# Designing a minibinder for methylated-DNA--protein-cysteine methyltransferase

Target sequence: MKNNQKEIIYYGKIEHNNWSMYLAATDNGLCYVGSQDKGLDEIETWTAKKRADAKLIHDEEKINVYKKQLVSYLDGERKEFDLPVDLKGTAFQESVWEALQHIPYGKTVSYMDIAEKIEKPKAVRAVGAAIGANPVMILVPCHRVIAKDGKLIGFRGGIPMKERLLALEQG

Starting binder: SEYDKALAELLDEIGEVPGLSKKLQLKAVDRFVEEMTDEKVAELVKKKGSKKAAFRYWLKEFLKEQ

In silico complex, binder last:
């Protein structure tokens, strides 16, 4: 079945104080935050799998509103975002991602805390999988989830990026 | 681990099943978590030849019960 209206995904790049990441957004909001030091192929691969009927267009002006707030956050000057996100996933993934959005800046919770929040305490490993699949890192703050023993066990952007974001939020 | 990767595959693919309600998507996750262990997933992957084939087999069996 062919979609007569192709969705457009705009992308652009942050290069700021040794932060280097791509961003992508639709008309409905930010839909992807790329990993530190990863190229455009990360967004291309994600788009082909998750938004296969979308056209990916380089447009720094469309991305600028997201880039400005993210840069302010990365500088430690902003703790909350006033930006829409365009999340599409399974019902389980979306429940987890919604729960992540309630974790305050500078705070962390455990994987079990998220599992309990979504009323699925037996699904802690599935929560971990959903957190790892988060397409909109930072605004959906998957970096704020850590193991009960304090270990950093996973992050789509890699453990060094997670460490840096956590350190940023501690001041 | 093979279990965590299979679970990631399940979460990724179940949303692409045409006509599968949100309720059934959540039920599938609950059933997988309840039913599968690291050992059972590893055995199924070996038997089916890949994580994707193992997931597809498991999901098909789950749907037959619904």
């Amino acid at each position: 079945m062919k979609n007569n209206q192709k969705e457009i995904i705009y992308y652009g790049k942050i290069e700021h104080n040794n932060w280097s990441m791509y961003l992508a957004a639709t008309d409905n909001g930010l839909c992807y935050v790329g990993s530190q030091d990863k190229g455009l192929d990360e967004i291309e691969t994600w788009t082909a799998k998750k938004r296969a009927d979308a056209k990916l267009i380089h447009d720094e002006e469309k991305i600028n509103v997201y880039k400005k707030q993210l840069v302010s956050y990365l500088d430690g000057e902003r703790k909350e975002f006033d930006l829409p996100v365009d999340l599409k996933g399974t019902a389980f993934q979306e429940s987890v991602w919604e729960a992540l959005q309630h974790i305050p800046y500078g705070k962390t919770v455990s994987y079990m805390d998220i599992a309990e929040k979504i009323e699925k305490p037996k699904a802690v490993r599935a929560v971990g999988a959903a957190i790892g699949a988060n397409p909109v890192m930072i605004l959906v703050p998957c970096h704020r989830v850590i193991a009960k023993d304090g270990k950093l066990i996973g992050f789509r952007g890699g453990i060094p990026m997670k460490e840096r974001l956590l350190a940023l939020e501690q001041g | 681990s093979e279990y965590d990767k299979a679970l990631a595959e399940l979460l990724d693919e179940i949303g692409e099943v045409p006509g599968l309600s949100k309720k059934l998507q959540l039920k599938a996750v609950d059933r997988f978590v309840e039913e599968m262990t690291d050992e059972k997933v590893a055995e199924l992957v070996k038997k089916k030849g890949s994580k994707k084939a193992a997931f597809r087999y498991w999901l098909k069996e789950f749907l037959k019960e619904q």

All structures and binding effects described here come from computation, not measurement.

## Round 1

Q: Binder D30, in helix 2, forms a salt bridge with target K120. What does D30L do?

A: It ranks far lower than the starting design, with no reliable pose. Leucine cannot pair with lysine's charge, so the missing bridge is a likely cause.

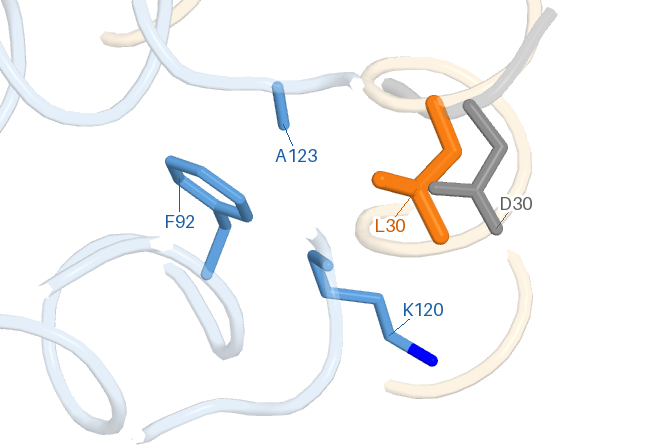
D30L near target F92, K120 and A123, with the old side chain gray, the new one orange and target residues blue. Each close-up shows one of several predicted models, with close polar atoms joined by dashes; some don't hold up in repeat predictions, and the text doesn't count them.

## Round 2

Q: Binder L26, in helix 2, rests against target A91 and F92. How does L26Y fare?

A: The predicted loss is large. Tyrosine keeps both contacts, reaches target K120, and hydrogen-bonds to S95 and the A91 backbone. These additions do not explain the loss, though the ring may be too bulky here.

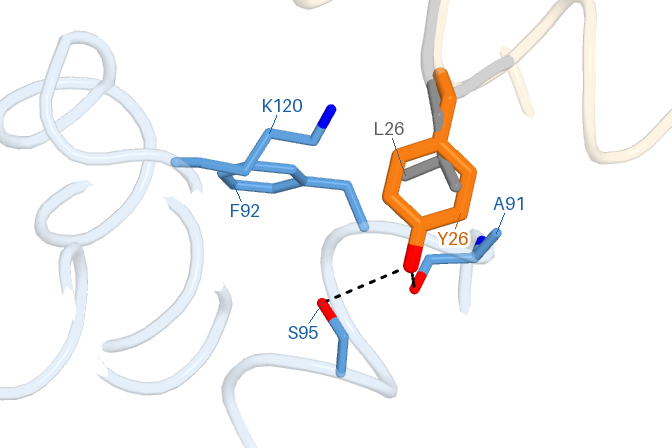
L26Y with target A91, F92, S95 and K120.

## Round 3

Q: Binder E13, in helix 1, only grazes target K49. What follows from E13Q?

A: It comes out ahead in the prediction and becomes the current lead. Glutamine makes no lasting target contact, so any benefit is probably indirect, perhaps from removing a negative charge beside binder D12.

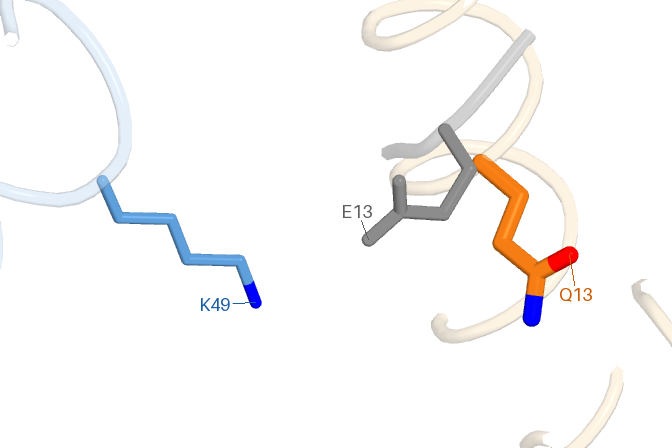
E13Q near target K49.

## Round 4

Q: Binder L11, in helix 1, contacts target F92, Q93, A129 and A130. Binder Q25, in helix 2, touches T90 and hydrogen-bonds to the A91 backbone. What about L11I with Q25E?

A: The pair ranks lower than the current lead. I11 trades target A129 and A130 for A126 and a backbone hydrogen bond to T90. E25 keeps its hydrogen bond but leans on A91 instead of T90, while binder D12 gains a bond to target Q93. Isoleucine's branching may fit less well, but neither substitution is tested alone.

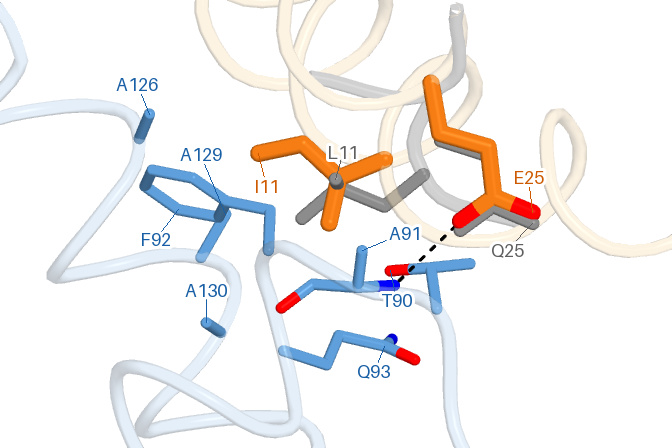
L11I and Q25E with target T90, A91, F92, Q93, A126, A129 and A130.

## Round 5

Q: In helix 1, binder L7 lies against target R125 and A126, and binder E16 brushes target K49. How do L7M and E16W perform together?

A: This is a much poorer predicted binder. M7 retains only A126, W16 meets target K50, and binder L11 loses target Q93. Reduced packing around R125 may contribute, although the tryptophan could also be responsible.

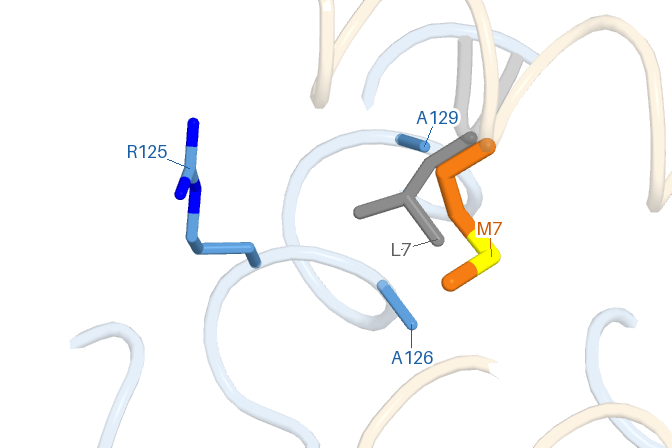
L7M with target R125, A126 and A129.

## Round 6

Q: Binder K51 and K52, in helix 4, have no persistent contact with the target. What do K51Y and K52R do?

A: Together they bring a predicted gain and are carried forward. Neither new residue engages the target, though binder Q25 now rests on target A91. An effect on the binder's own fold is possible, but the contacts do not establish it.

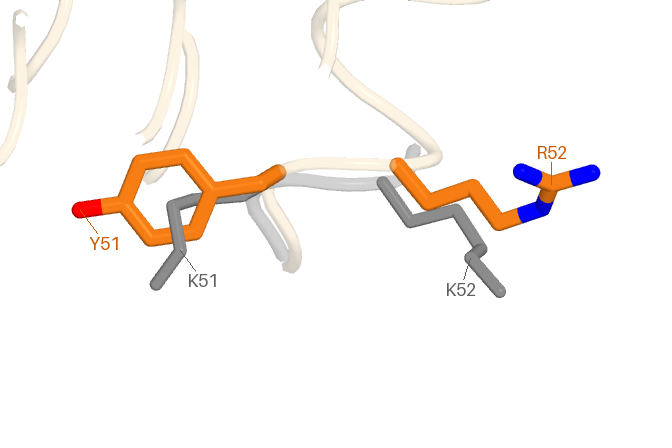
K51Y and K52R, with no target residue close enough to draw.

## Round 7

Q: Binder Y3, in helix 1, lies against target R125. What happens with Y3K?

A: It scores far below the current lead, and its placement on the target is uncertain. An aromatic ring can pack favorably against arginine, whereas lysine probably gives up that fit and adds charge repulsion.

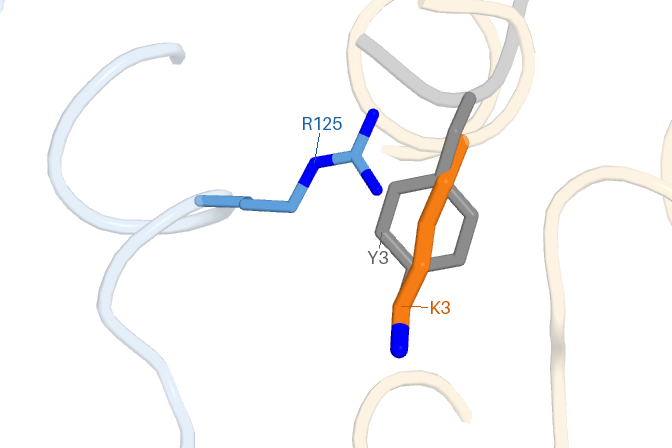
Y3K near target R125, with the variant laid onto the earlier design's pose.

## Round 8

Q: Binder Q13 makes no lasting target contact. How does Q13E, restoring the original residue, fare?

A: It comes out far behind in the prediction. E13 also stays clear of the target, while binder L11 gains a backbone hydrogen bond to target T90 and binder D12 bonds to Q93. The contacts do not explain the drop, but both comparisons at position 13 favor the neutral amide.

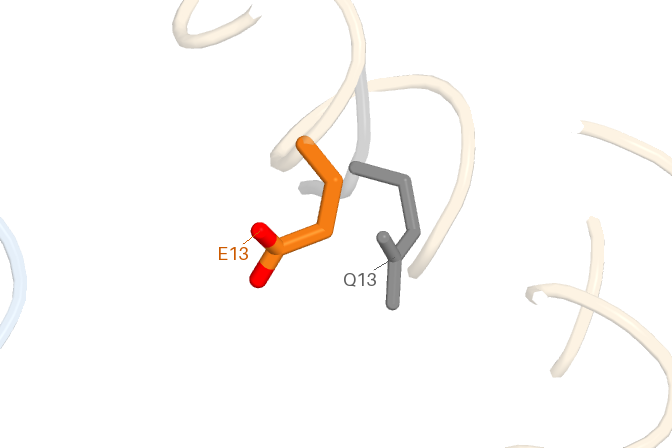
Q13E, with no target residue close enough to draw.

## Round 9

Q: Binder Y3 contacts target R125, and binder K22, in helix 2, touches target A91. What comes of Y3D with K22I?

A: The result is a large predicted loss. I22 still touches A91, and D3 forms a salt bridge with R125, but binder S1 loses its hydrogen bond to that arginine and binder D4 its salt bridge. The new aspartate may displace existing partners while sacrificing the ring, though K22I could share the blame.

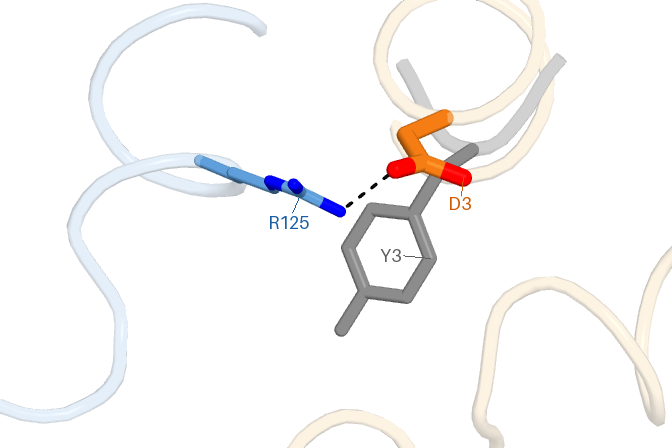
Y3D with target R125.

## Round 10

Q: Binder D12, in helix 1, forms salt bridges with target K49 and K50, while binder L26 contacts target A91 and F92. How do D12N and L26F compare?

A: The variant scores below the current lead. N12 has just a hydrogen bond to K50, F26 adds contact with target K120, and binder D38 loses its bridge to target R125. Weaker charge pairing and a bulkier residue at 26 are both plausible causes.

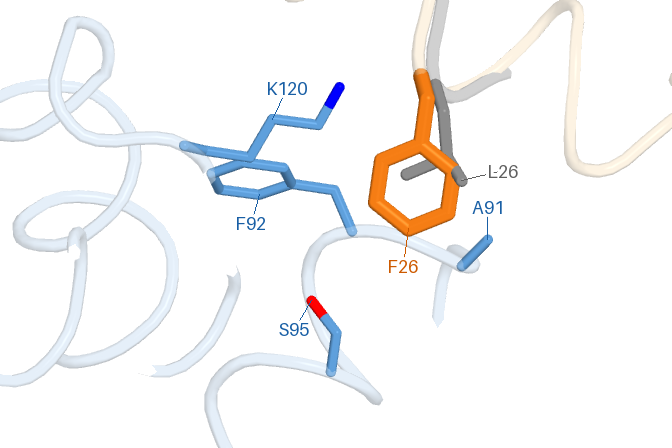
L26F with target A91, F92, S95 and K120.

## Round 11

Q: In helix 2, binder L26 meets target A91 and F92, and binder V33 sits against target loop residues K122 and A123. What do L26F and V33A do?

A: They rank far lower, and the model cannot settle on a pose. The drop exceeds that of round 10, which shares L26F, suggesting that alanine may be too small to support the loop contact.

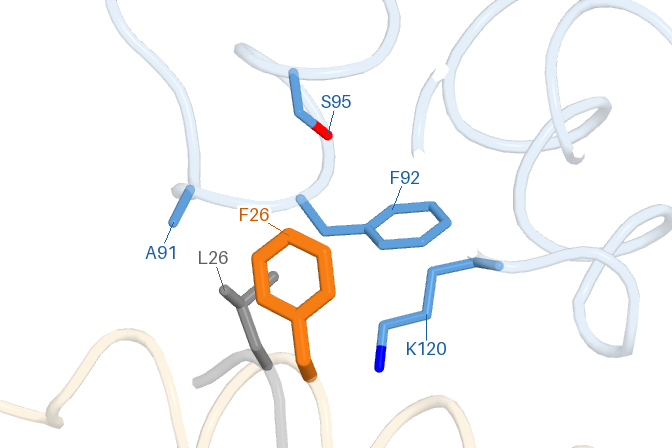
L26F beside target A91, F92, S95 and K120.

## Round 12

Q: Binder L26 and V33 contact those same two target patches, A91/F92 and K122/A123. What about L26V with V33I?

A: The pair makes a much poorer predicted binder, without a dependable pose. Valine may fall short of F92, or isoleucine may crowd the loop. Their effects cannot be separated.

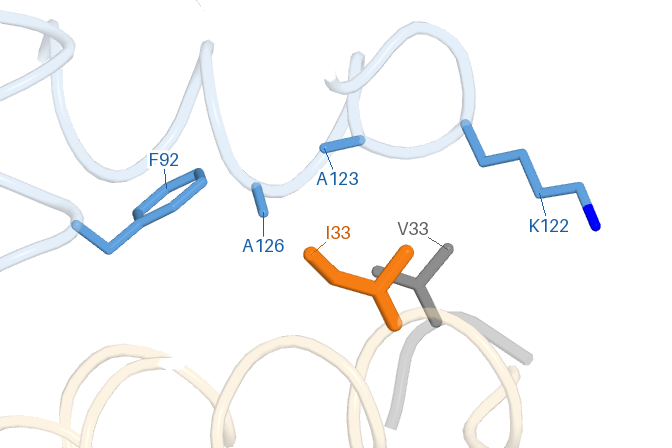
V33I with target F92, K122, A123 and A126.

## Round 13

Q: Binder E2, in helix 1, and F55, in helix 4, have no regular target partners. What follows from E2D and F55R?

A: The prediction is about level, and the current lead stays. Neither new residue engages the target. Binder L11 exchanges target Q93 and A130 for A126 and a backbone hydrogen bond to T90, and binder D12 bonds to Q93. These shifts apparently matter little overall.

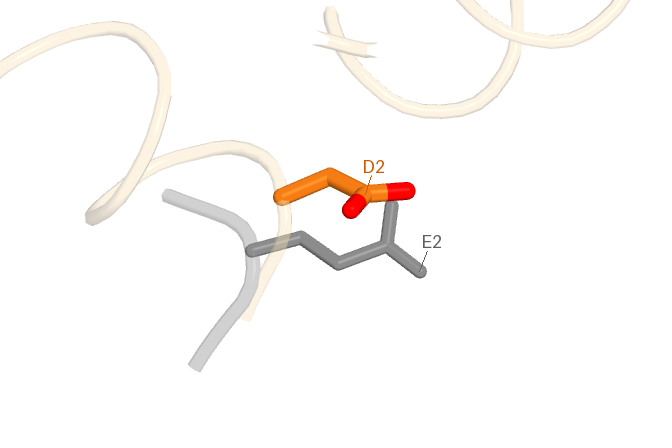
E2D, with no target residue close enough to draw.

## Round 14

Q: Binder D30 pairs with target K120, and binder V33 rests on target K122 and A123. How does D30L fare alongside V33R?

A: The design falls far behind in the prediction, with no trustworthy pose. D30L alone was already a large loss, so arginine's effect is unclear, though a positive charge would probably sit poorly near two lysines.

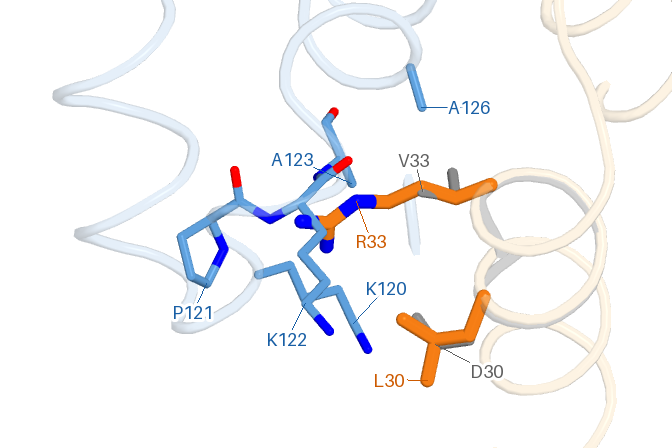
V33R and D30L near target K120, P121, K122, A123 and A126, with the variant laid onto the earlier design's pose.

## Round 15

Q: Binder L10, in helix 1, and L59, in helix 4, make no sustained target contact. What do L10F and L59F do?

A: The variant is a better predicted binder and becomes the current lead. Neither ring engages the target. Binder L7 gains target A129 and binder D12 bonds to Q93, while binder S1, L11 and Q25 lose contact with target R125, Q93 and A91, respectively. The rings may adjust packing within the binder, but neither can be credited alone.

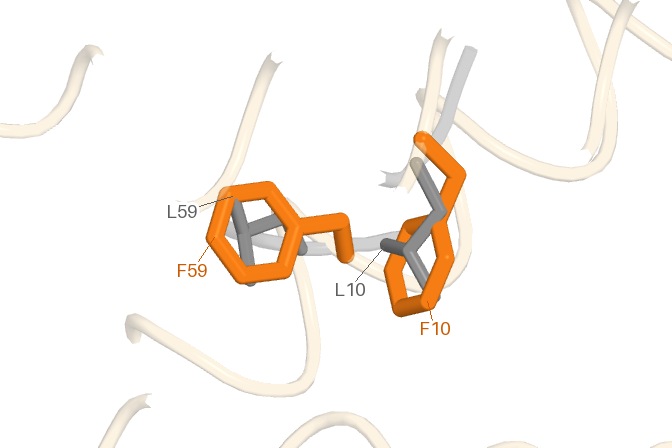
L10F and L59F, with no target residue close enough to draw.

## Round 16

Q: Binder D12 bridges to target K49 and K50 and hydrogen-bonds to Q93, while binder D30 pairs with target K120. What happens with D12P and D30T?

A: The pair scores far below the current lead. P12 only skims target K50, T90 and Q93, and T30 keeps a hydrogen bond to K120. Binder K22 gains a bond to the target G89 backbone, but binder L7 loses target A126, and L11 loses F92 and A129. Losing the salt bridges probably hurts, and proline may also distort helix 1.

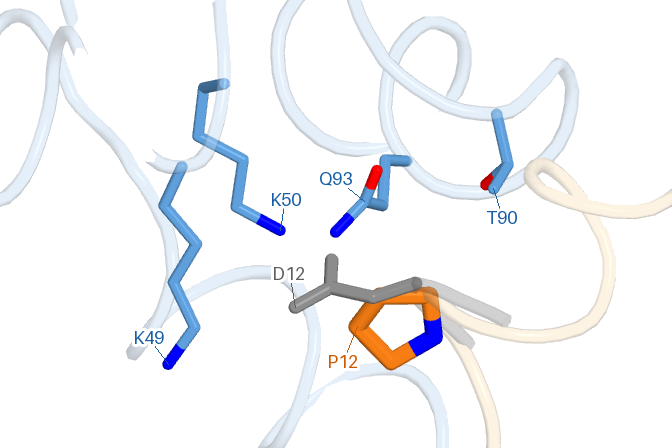
D12P with target K49, K50, T90 and Q93.

## The final design and what the target favors

The best design comes from round 15 and carries E13Q, K51Y, K52R, L10F and L59F. It ranks far higher than the start, with a confidently predicted interface, although none of these five residues makes sustained target contact.

Final binder: SEYDKALAEFLDQIGEVPGLSKKLQLKAVDRFVEEMTDEKVAELVKKKGSYRAAFRYWFKEFLKEQ

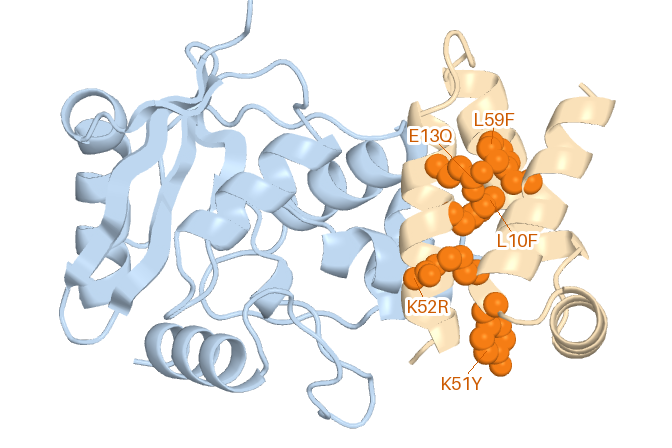
The final complex, with the target pale blue, the binder pale orange and side chains that differ from the start as orange spheres.

The predictions favor keeping the original contact residues of helices 1 and 2. Binder L11, L26 and V29 supply aliphatic packing around target F92, with L7 against R125, A126 and A129, and V33 against K122 and A123. Binder I14, K22 and Q25 cover target T90 and A91. Target R125 is served by an aromatic ring at binder position 3 and an acid at 4, while the target's lysines appear to favor acids at binder positions 12 and 30.

The predictions argue against charge at binder position 3, glutamate at 13, tyrosine at 26 and loss of the acid at 30. Paired substitutions also suggest caution about removing the acid at 12 or reshaping residues 7, 11, 26 and 33. Extra contacts alone do not ensure a predicted gain, and the improvements here come from positions outside the main contact surface.